The starting design is a 74-residue minibinder that lies across a sheet of the P2 phage tail completion protein R (GpR).

Target: MSKLQCLTQFLKANLPERVWKTEFTSEMDEIQFIPAQKEVGLDQYQMLIQKFEAVIAWGRFPYRELDPRYIPLLINAWLAEQDNVLGESNLEQEPPSMTVDVDGETAVVVVTLSLAEPIVMKEDTLGIIPFEGKKWSIVDPQIGFAEHADIYRDVKDDN

Starting binder: GETIKVRVILVRPGKPSIYRTRVEVGTPLREAFEEFAEDHGLDLDADDYRLKSKIIERPKSIYKRTLVIIARQQ

Folding the sequences together gives this model.
Amino acid sequence: MSKLQCLTQFLKANLPERVWKTEFTSEMDEIQFIPAQKEVGLDQYQMLIQKFEAVIAWGRFPYRELDPRYIPLLINAWLAEQDNVLGESNLEQEPPSMTVDVDGETAVVVVTLSLAEPIVMKEDTLGIIPFEGKKWSIVDPQIGFAEHADIYRDVKDDN
Amino acid sequence: GETIKVRVILVRPGKPSIYRTRVEVGTPLREAFEEFAEDHGLDLDADDYRLKSKIIERPKSIYKRTLVIIARQQ
């Protein structure tokens, strides 16, 4: 599960249900793969750090019923519990940014922040990655399967 | 004529959509919206939307502005 998915689940667990109407989306942007090789355990090897900009948006946030500042508070509470991948790799850390655009009874809320997570591979004789005379596969792949149409539609059809 | 990278948050019934586009500095907001829609194959009428331009990007982001485009309520 990606860090963005984990953050999204944390936000869902801690914000009122009325926030989670169909007016929500999140995306990874500016994705970079930074070399960061190290051994990280039995038969596991870190190859990369994936760094990205998370962009999170609510189209109709109920700002008259819930202070939007709960969002950066929750994000910072969550960040305080995460491994400091950016700092440990001498990558720049920036605080989250938020804007609130009032539109009548609700607001458009947009949050951006930098996230990073290691990409680790494990030794696997059926793996497709050849490295140092062995075969490897990704630890905790992020690919989900829909039972039929959702994977084939690919929600990234707009570039 | 400098161009900048811009995020677009398009808010319609359903959920917000996030796009990335380039805009020449000094382009009027309505024109930027119409070019964005054409570039992305979107059949949007500017009169049906509120258009806003915000600076929410962090200093080292490659994006300089976010356009917030909100469908007018009936």

The binder's strands put nonpolar side chains against the target's V55, A57, V108 and V110, while its arginines and lysines meet acidic residues nearby. A binder loop, R58 to Y63, reaches the target's E30, E53 and E94. All structures and outcomes here are computed predictions, plausible but untested by experiment.

## Step 1: V11->W + I56->H

The binder's V11, in strand 1, rests on the target's G59 and V108, while I56, in strand 3, grazes target S97. If tested, V11->W + I56->H should come out behind the running best, here the starting design. The variant has no reliable pose. Tryptophan may be too bulky, but either mutation could be responsible.

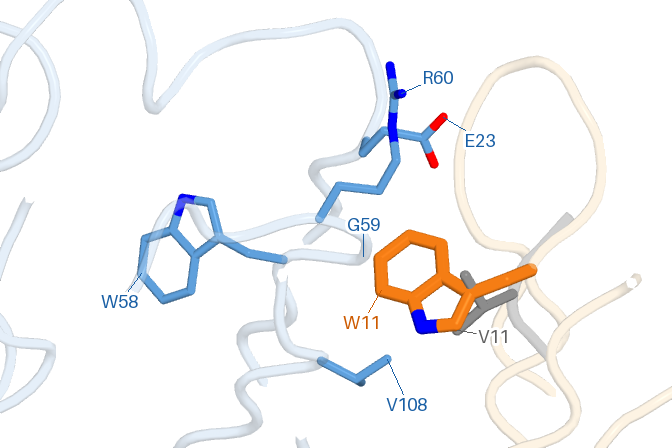
V11->W overlaid on the earlier pose, with the old side chain gray, the new one orange, and target residues including G59 and V108 blue. These views use one predicted model apiece and draw its polar contacts as dashes; the description keeps to bonds found in a majority of the models.

## Step 2: I18->S + R58->K

In strand 2, binder I18 covers target T25, E27 and V55. The loop's R58 forms salt bridges with target E53 and E94 and hydrogen bonds with T112 and S114. The prediction for I18->S + R58->K: a worse binder. Its placement is too uncertain for contacts to explain why.

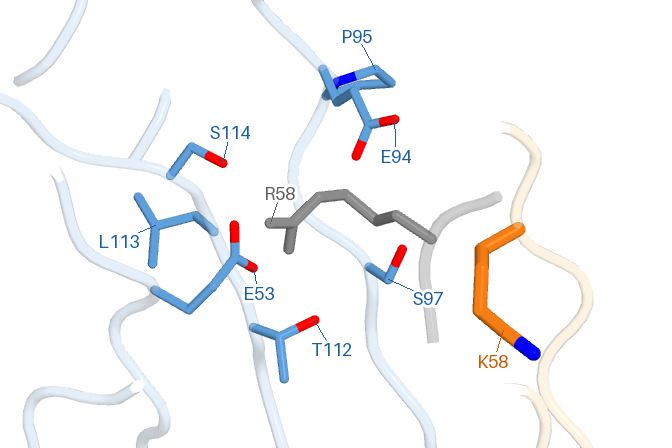
R58->K overlaid on the earlier pose, near target E53, E94 and T112.

## Step 3: I18->S

Now binder I18, over target T25, E27 and V55, changes alone. Of the running best and the I18->S variant, the better binder is predicted to be the running best. Again no dependable pose emerges. Serine probably covers too little of the sheet, and since it hurts by itself, the effect of R58->K remains unknown.

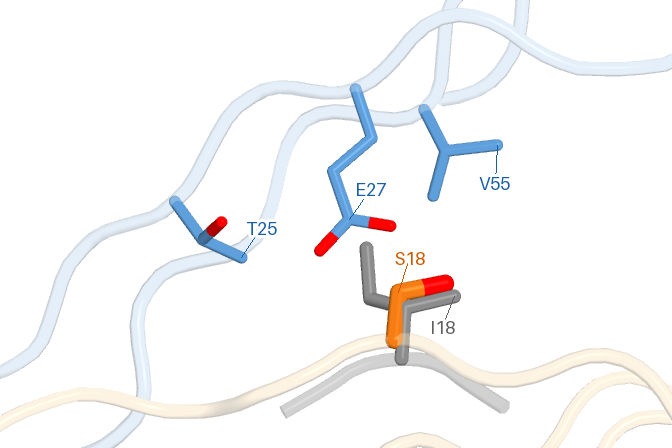
I18->S beside target T25, E27 and V55.

## Step 4: K52->S

Binder K52, in strand 3, hydrogen-bonds to the backbone of target V102. In a test, K52->S should finish far ahead of the running best, and it is carried forward.

Serine bonds to target D101, which binder K54 lets go of, and binder K5 gains salt bridges with target D29 and E30. A short polar side chain may let the whole binder sit more comfortably.

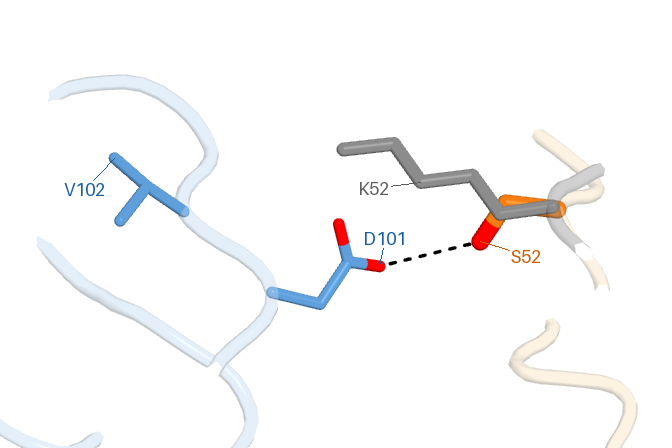
K52->S with target D101 and V102.

## Step 5: V11->D

Binder V11 now leans on target G59. The expectation for V11->D: weaker binding. Aspartate touches target G59 and V108 and even pairs with target R60. That salt bridge may not repay the cost of pulling a charge out of water onto a largely acidic face.

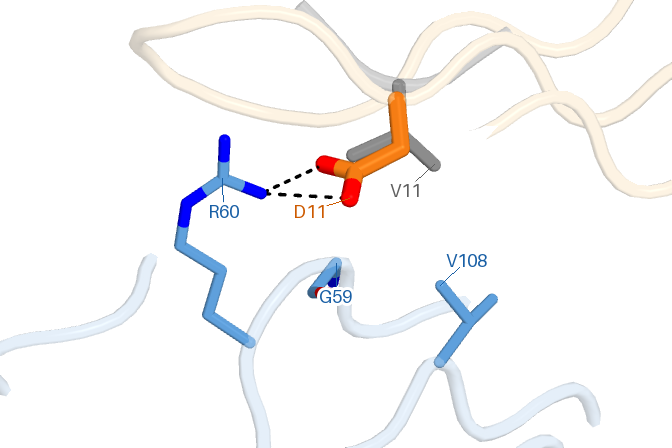
V11->D among target G59, R60 and V108.

## Step 6: P59->K

P59, in the binder's loop, sits against target E94. Between P59->K and the running best, the prediction favors the running best. Lysine only brushes target E92 and E94, and neighboring binder R58 loses its hold on target P95, S97 and T112. Proline's rigidity probably helps shape this loop.

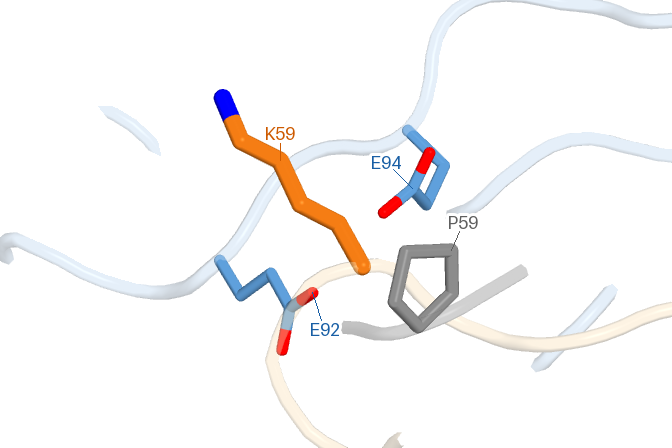
P59->K near target E92 and E94.

## Step 7: K54->Y

Binder K54, in strand 3, now hardly reaches target T99. If tested, K54->Y should come out level with the running best, which stays. The ring lies against T99, but binder R58 loses contacts with target E94, P95 and S97, perhaps cancelling the gain.

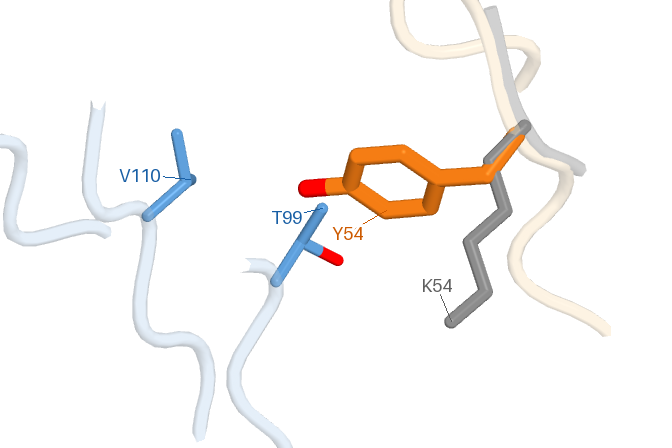
K54->Y near target T99 and V110, with the old binder overlaid on the new pose.

## Step 8: S52->Q + Y63->K

Binder S52 hydrogen-bonds to target D101, and the loop's Y63 holds target E30 through packing and a backbone hydrogen bond. The forecast for S52->Q + Y63->K: a far worse binder. Glutamine touches D101 without the bond, lysine finds no lasting partner, and the binder shifts. Either loss could explain the drop.

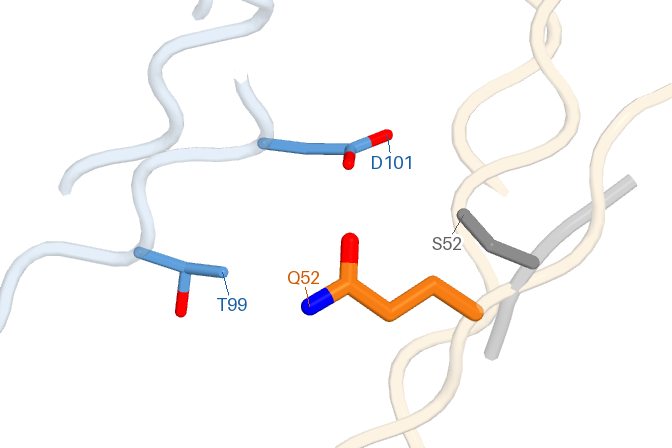
S52->Q beside target T99 and D101.

## Step 9: P16->Y

Binder P16, in strand 2, nestles among target E23, F24, T25, A57 and G59. Of the running best and P16->Y, the running best is expected to bind far better. Tyrosine adds hydrogen bonds, but binder R7, V11 and I18 lose their packing against target V55, G59 and T25, respectively. The large ring seems to lift its neighbors away.

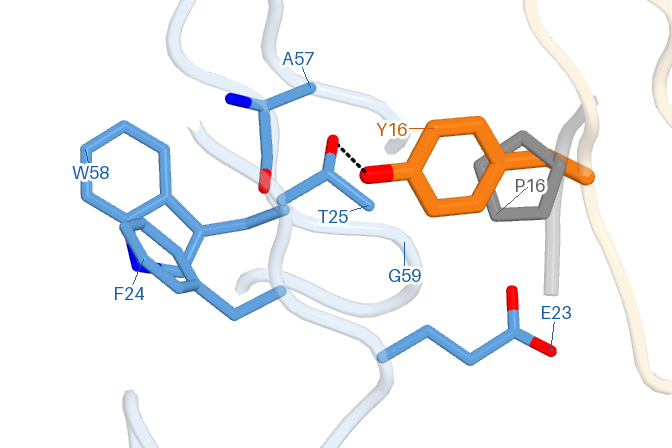
P16->Y near target E23, T25 and A57, with the old binder overlaid on the new pose.

## Step 10: K60->W

The binder's loop residue K60 runs along target E92, Q93 and E94, with a backbone hydrogen bond to E94. Put to the test, K60->W should fall far behind the running best. Tryptophan touches only E94, and binder R58 parts from target P95, S97 and T112. A flexible, positive side chain likely suits this acidic loop better.

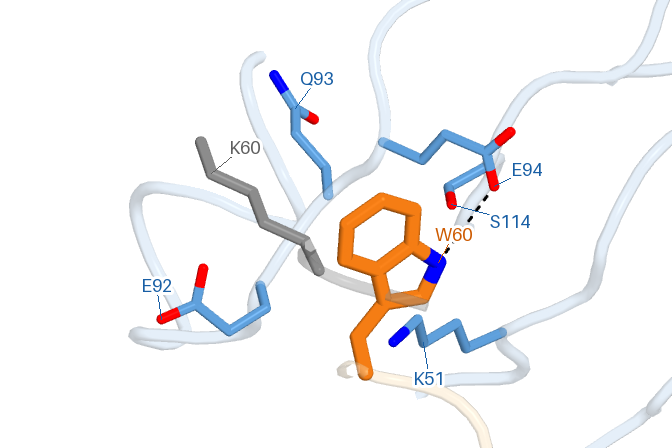
K60->W with target E92, Q93 and E94.

## Step 11: R12->P + R58->N

Binder R12, in strand 1, makes a backbone hydrogen bond to target R60. Binder R58 pairs with target E53 and touches E94, P95, S97 and T112. The computed result for R12->P + R58->N: a worse binder.

Proline keeps the backbone bond, but asparagine reaches only target E94. Lost reach is a plausible cause, though the mutations are not separated.

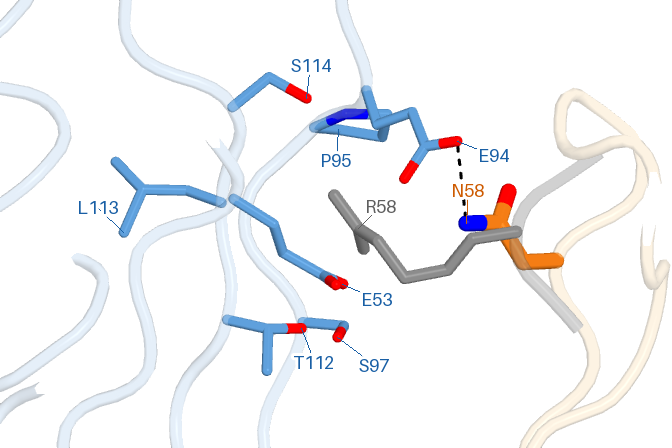
R58->N near target E53, E94 and S97.

## Step 12: V68->Q

Binder V68, in strand 4, has no consistent target contact in the running best. Of that design and V68->Q, the better predicted binder is the variant, so the mutation is kept. Glutamine hydrogen-bonds to target T99 and lies against V110, apparently spanning a gap that valine leaves open.

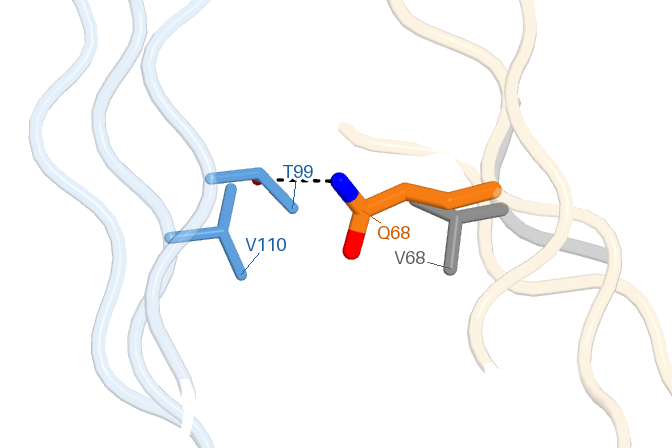
V68->Q with target T99 and V110.

## Step 13: R20->K + Y63->H

Binder R20, in strand 2, pairs with target D29, and binder Y63 rests on target E30. If tested, R20->K + Y63->H should tie with the running best, so neither is kept. Lysine forms salt bridges with target E27 and D29, and histidine stays on E30. Preserving the charge and the ring seems sufficient.

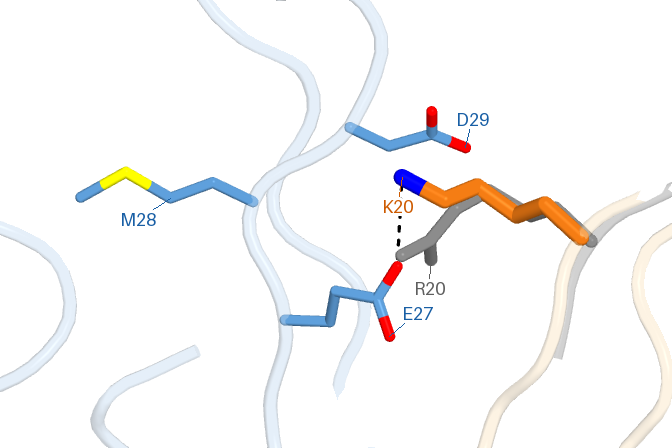
R20->K beside target E27 and D29.

## Step 14: I70->K

Binder I70, in strand 4, presses against target D101 and V108. The prediction for I70->K: much weaker binding. No trustworthy pose is available to show why. Lysine might seem a match for D101, but nonpolar contact with V108 probably matters more.

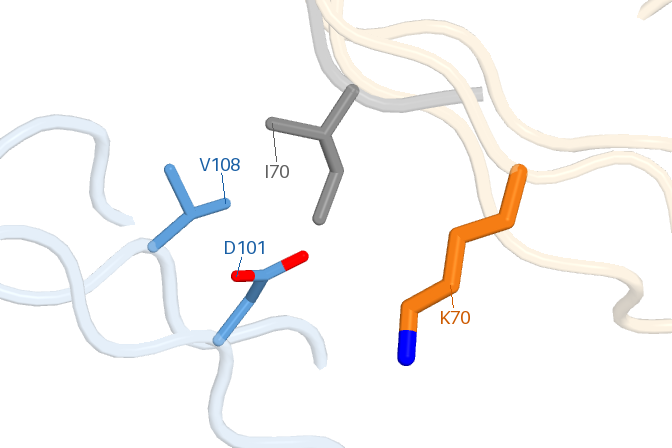
I70->K overlaid on the earlier pose, near target D101 and V108.

## Step 15: P16->I + R50->K

Binder P16 now touches target F24, T25, A57, W58 and G59, while R50, in strand 3, pairs with target D103. Between the running best and P16->I + R50->K, the variant is modelled as the better binder, and both mutations carry forward.

Isoleucine fits against target E23, F24, T25, A57 and W58, and lysine keeps the D103 salt bridge. A branched side chain may fill this patch without tyrosine's bulk, but neither mutation can be credited alone.

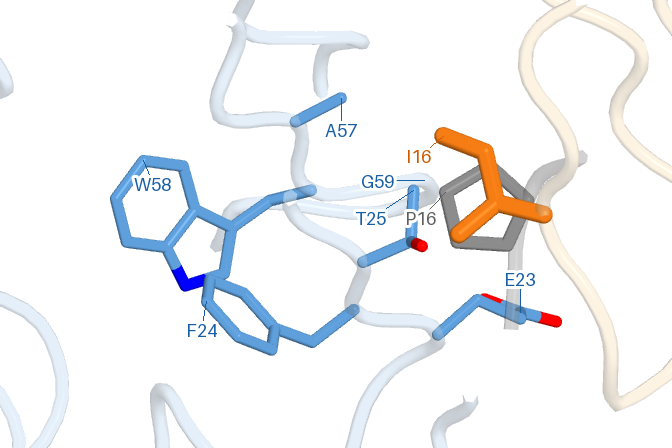
P16->I among target E23, F24, T25, A57 and W58.

## Step 16: I9->L

Binder I9, in strand 1, meets target V110. In a test, I9->L should draw level with the running best, which stands. Leucine keeps that contact, suggesting that either nonpolar shape will do.

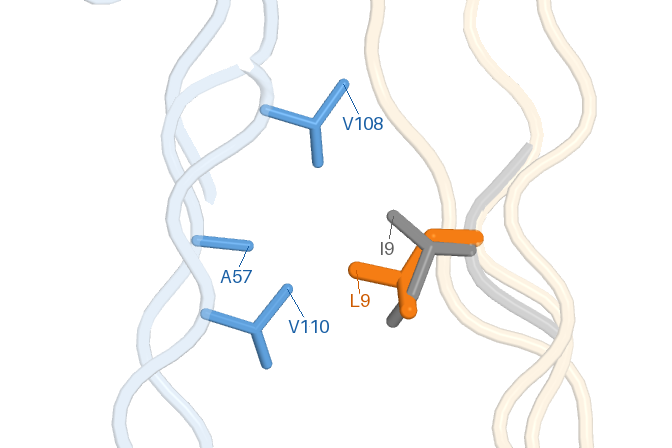
I9->L near target A57, V108 and V110.

## Step 17: S61->R

The binder's loop residue S61 lies against target E53. The expectation for S61->R: no real change in binding, so serine stays. Arginine gains a salt bridge with target E30 and a hydrogen bond to S114, but also approaches the target's positive K51. Repulsion may offset the gains.

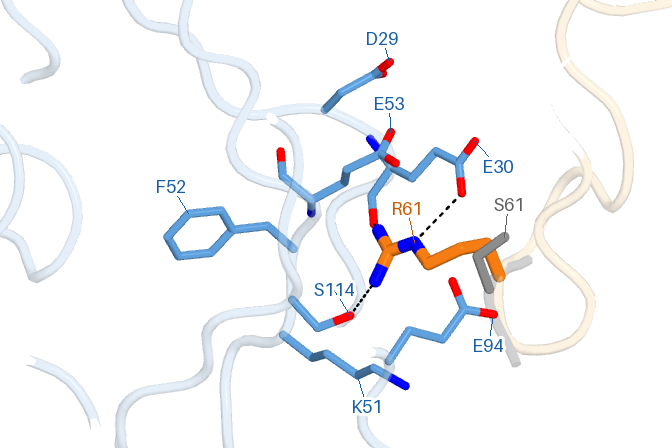
S61->R with target E30, K51, E53 and S114.

## Step 18: R58->Y

Binder R58 pairs with target E53, rests on E94 and T112, and hydrogen-bonds to P95, S97 and S114. Of the running best and R58->Y, neither is predicted to bind better, and arginine stays. Tyrosine bonds to target E53 and lies against E53 and E94, while binder R7 picks up a salt bridge with E53, possibly compensating.

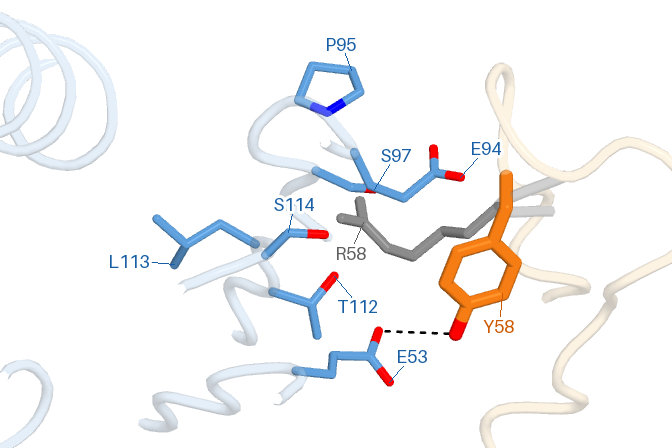
R58->Y near target E53, E94 and T112.

## The overall best and what GpR wants

The best design carries P16->I + R50->K + K52->S + V68->Q and is predicted to bind far better than the start, with a confidently modelled interface.

Final binder: GETIKVRVILVRPGKISIYRTRVEVGTPLREAFEEFAEDHGLDLDADDYKLSSKIIERPKSIYKRTLQIIARQQ

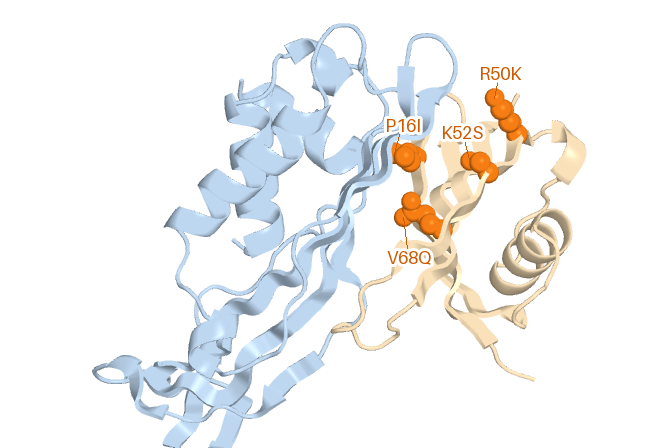
The final complex, with the target pale blue, the binder pale orange, and side chains that differ from the start as orange spheres.

The predictions favor medium-sized nonpolar side chains at binder positions 9, 11, 16, 18 and 70, covering the target's sheet. Around them, positive residues at 5, 20, 50 and 72 meet the target's acids. The clearest individual gains come from neutral hydrogen-bonding residues: a short serine at 52 for target D101 and a longer glutamine at 68 for target T99. In the binder's loop, the predictions prefer proline at 59, lysine at 60, and a far-reaching arginine or tyrosine at 58.

They argue against large aromatics at 16 and 60, serine at 18, aspartate at 11 and lysine at 70. An opposite charge nearby on the target does not, by itself, make a nonpolar position a good home for a charged side chain.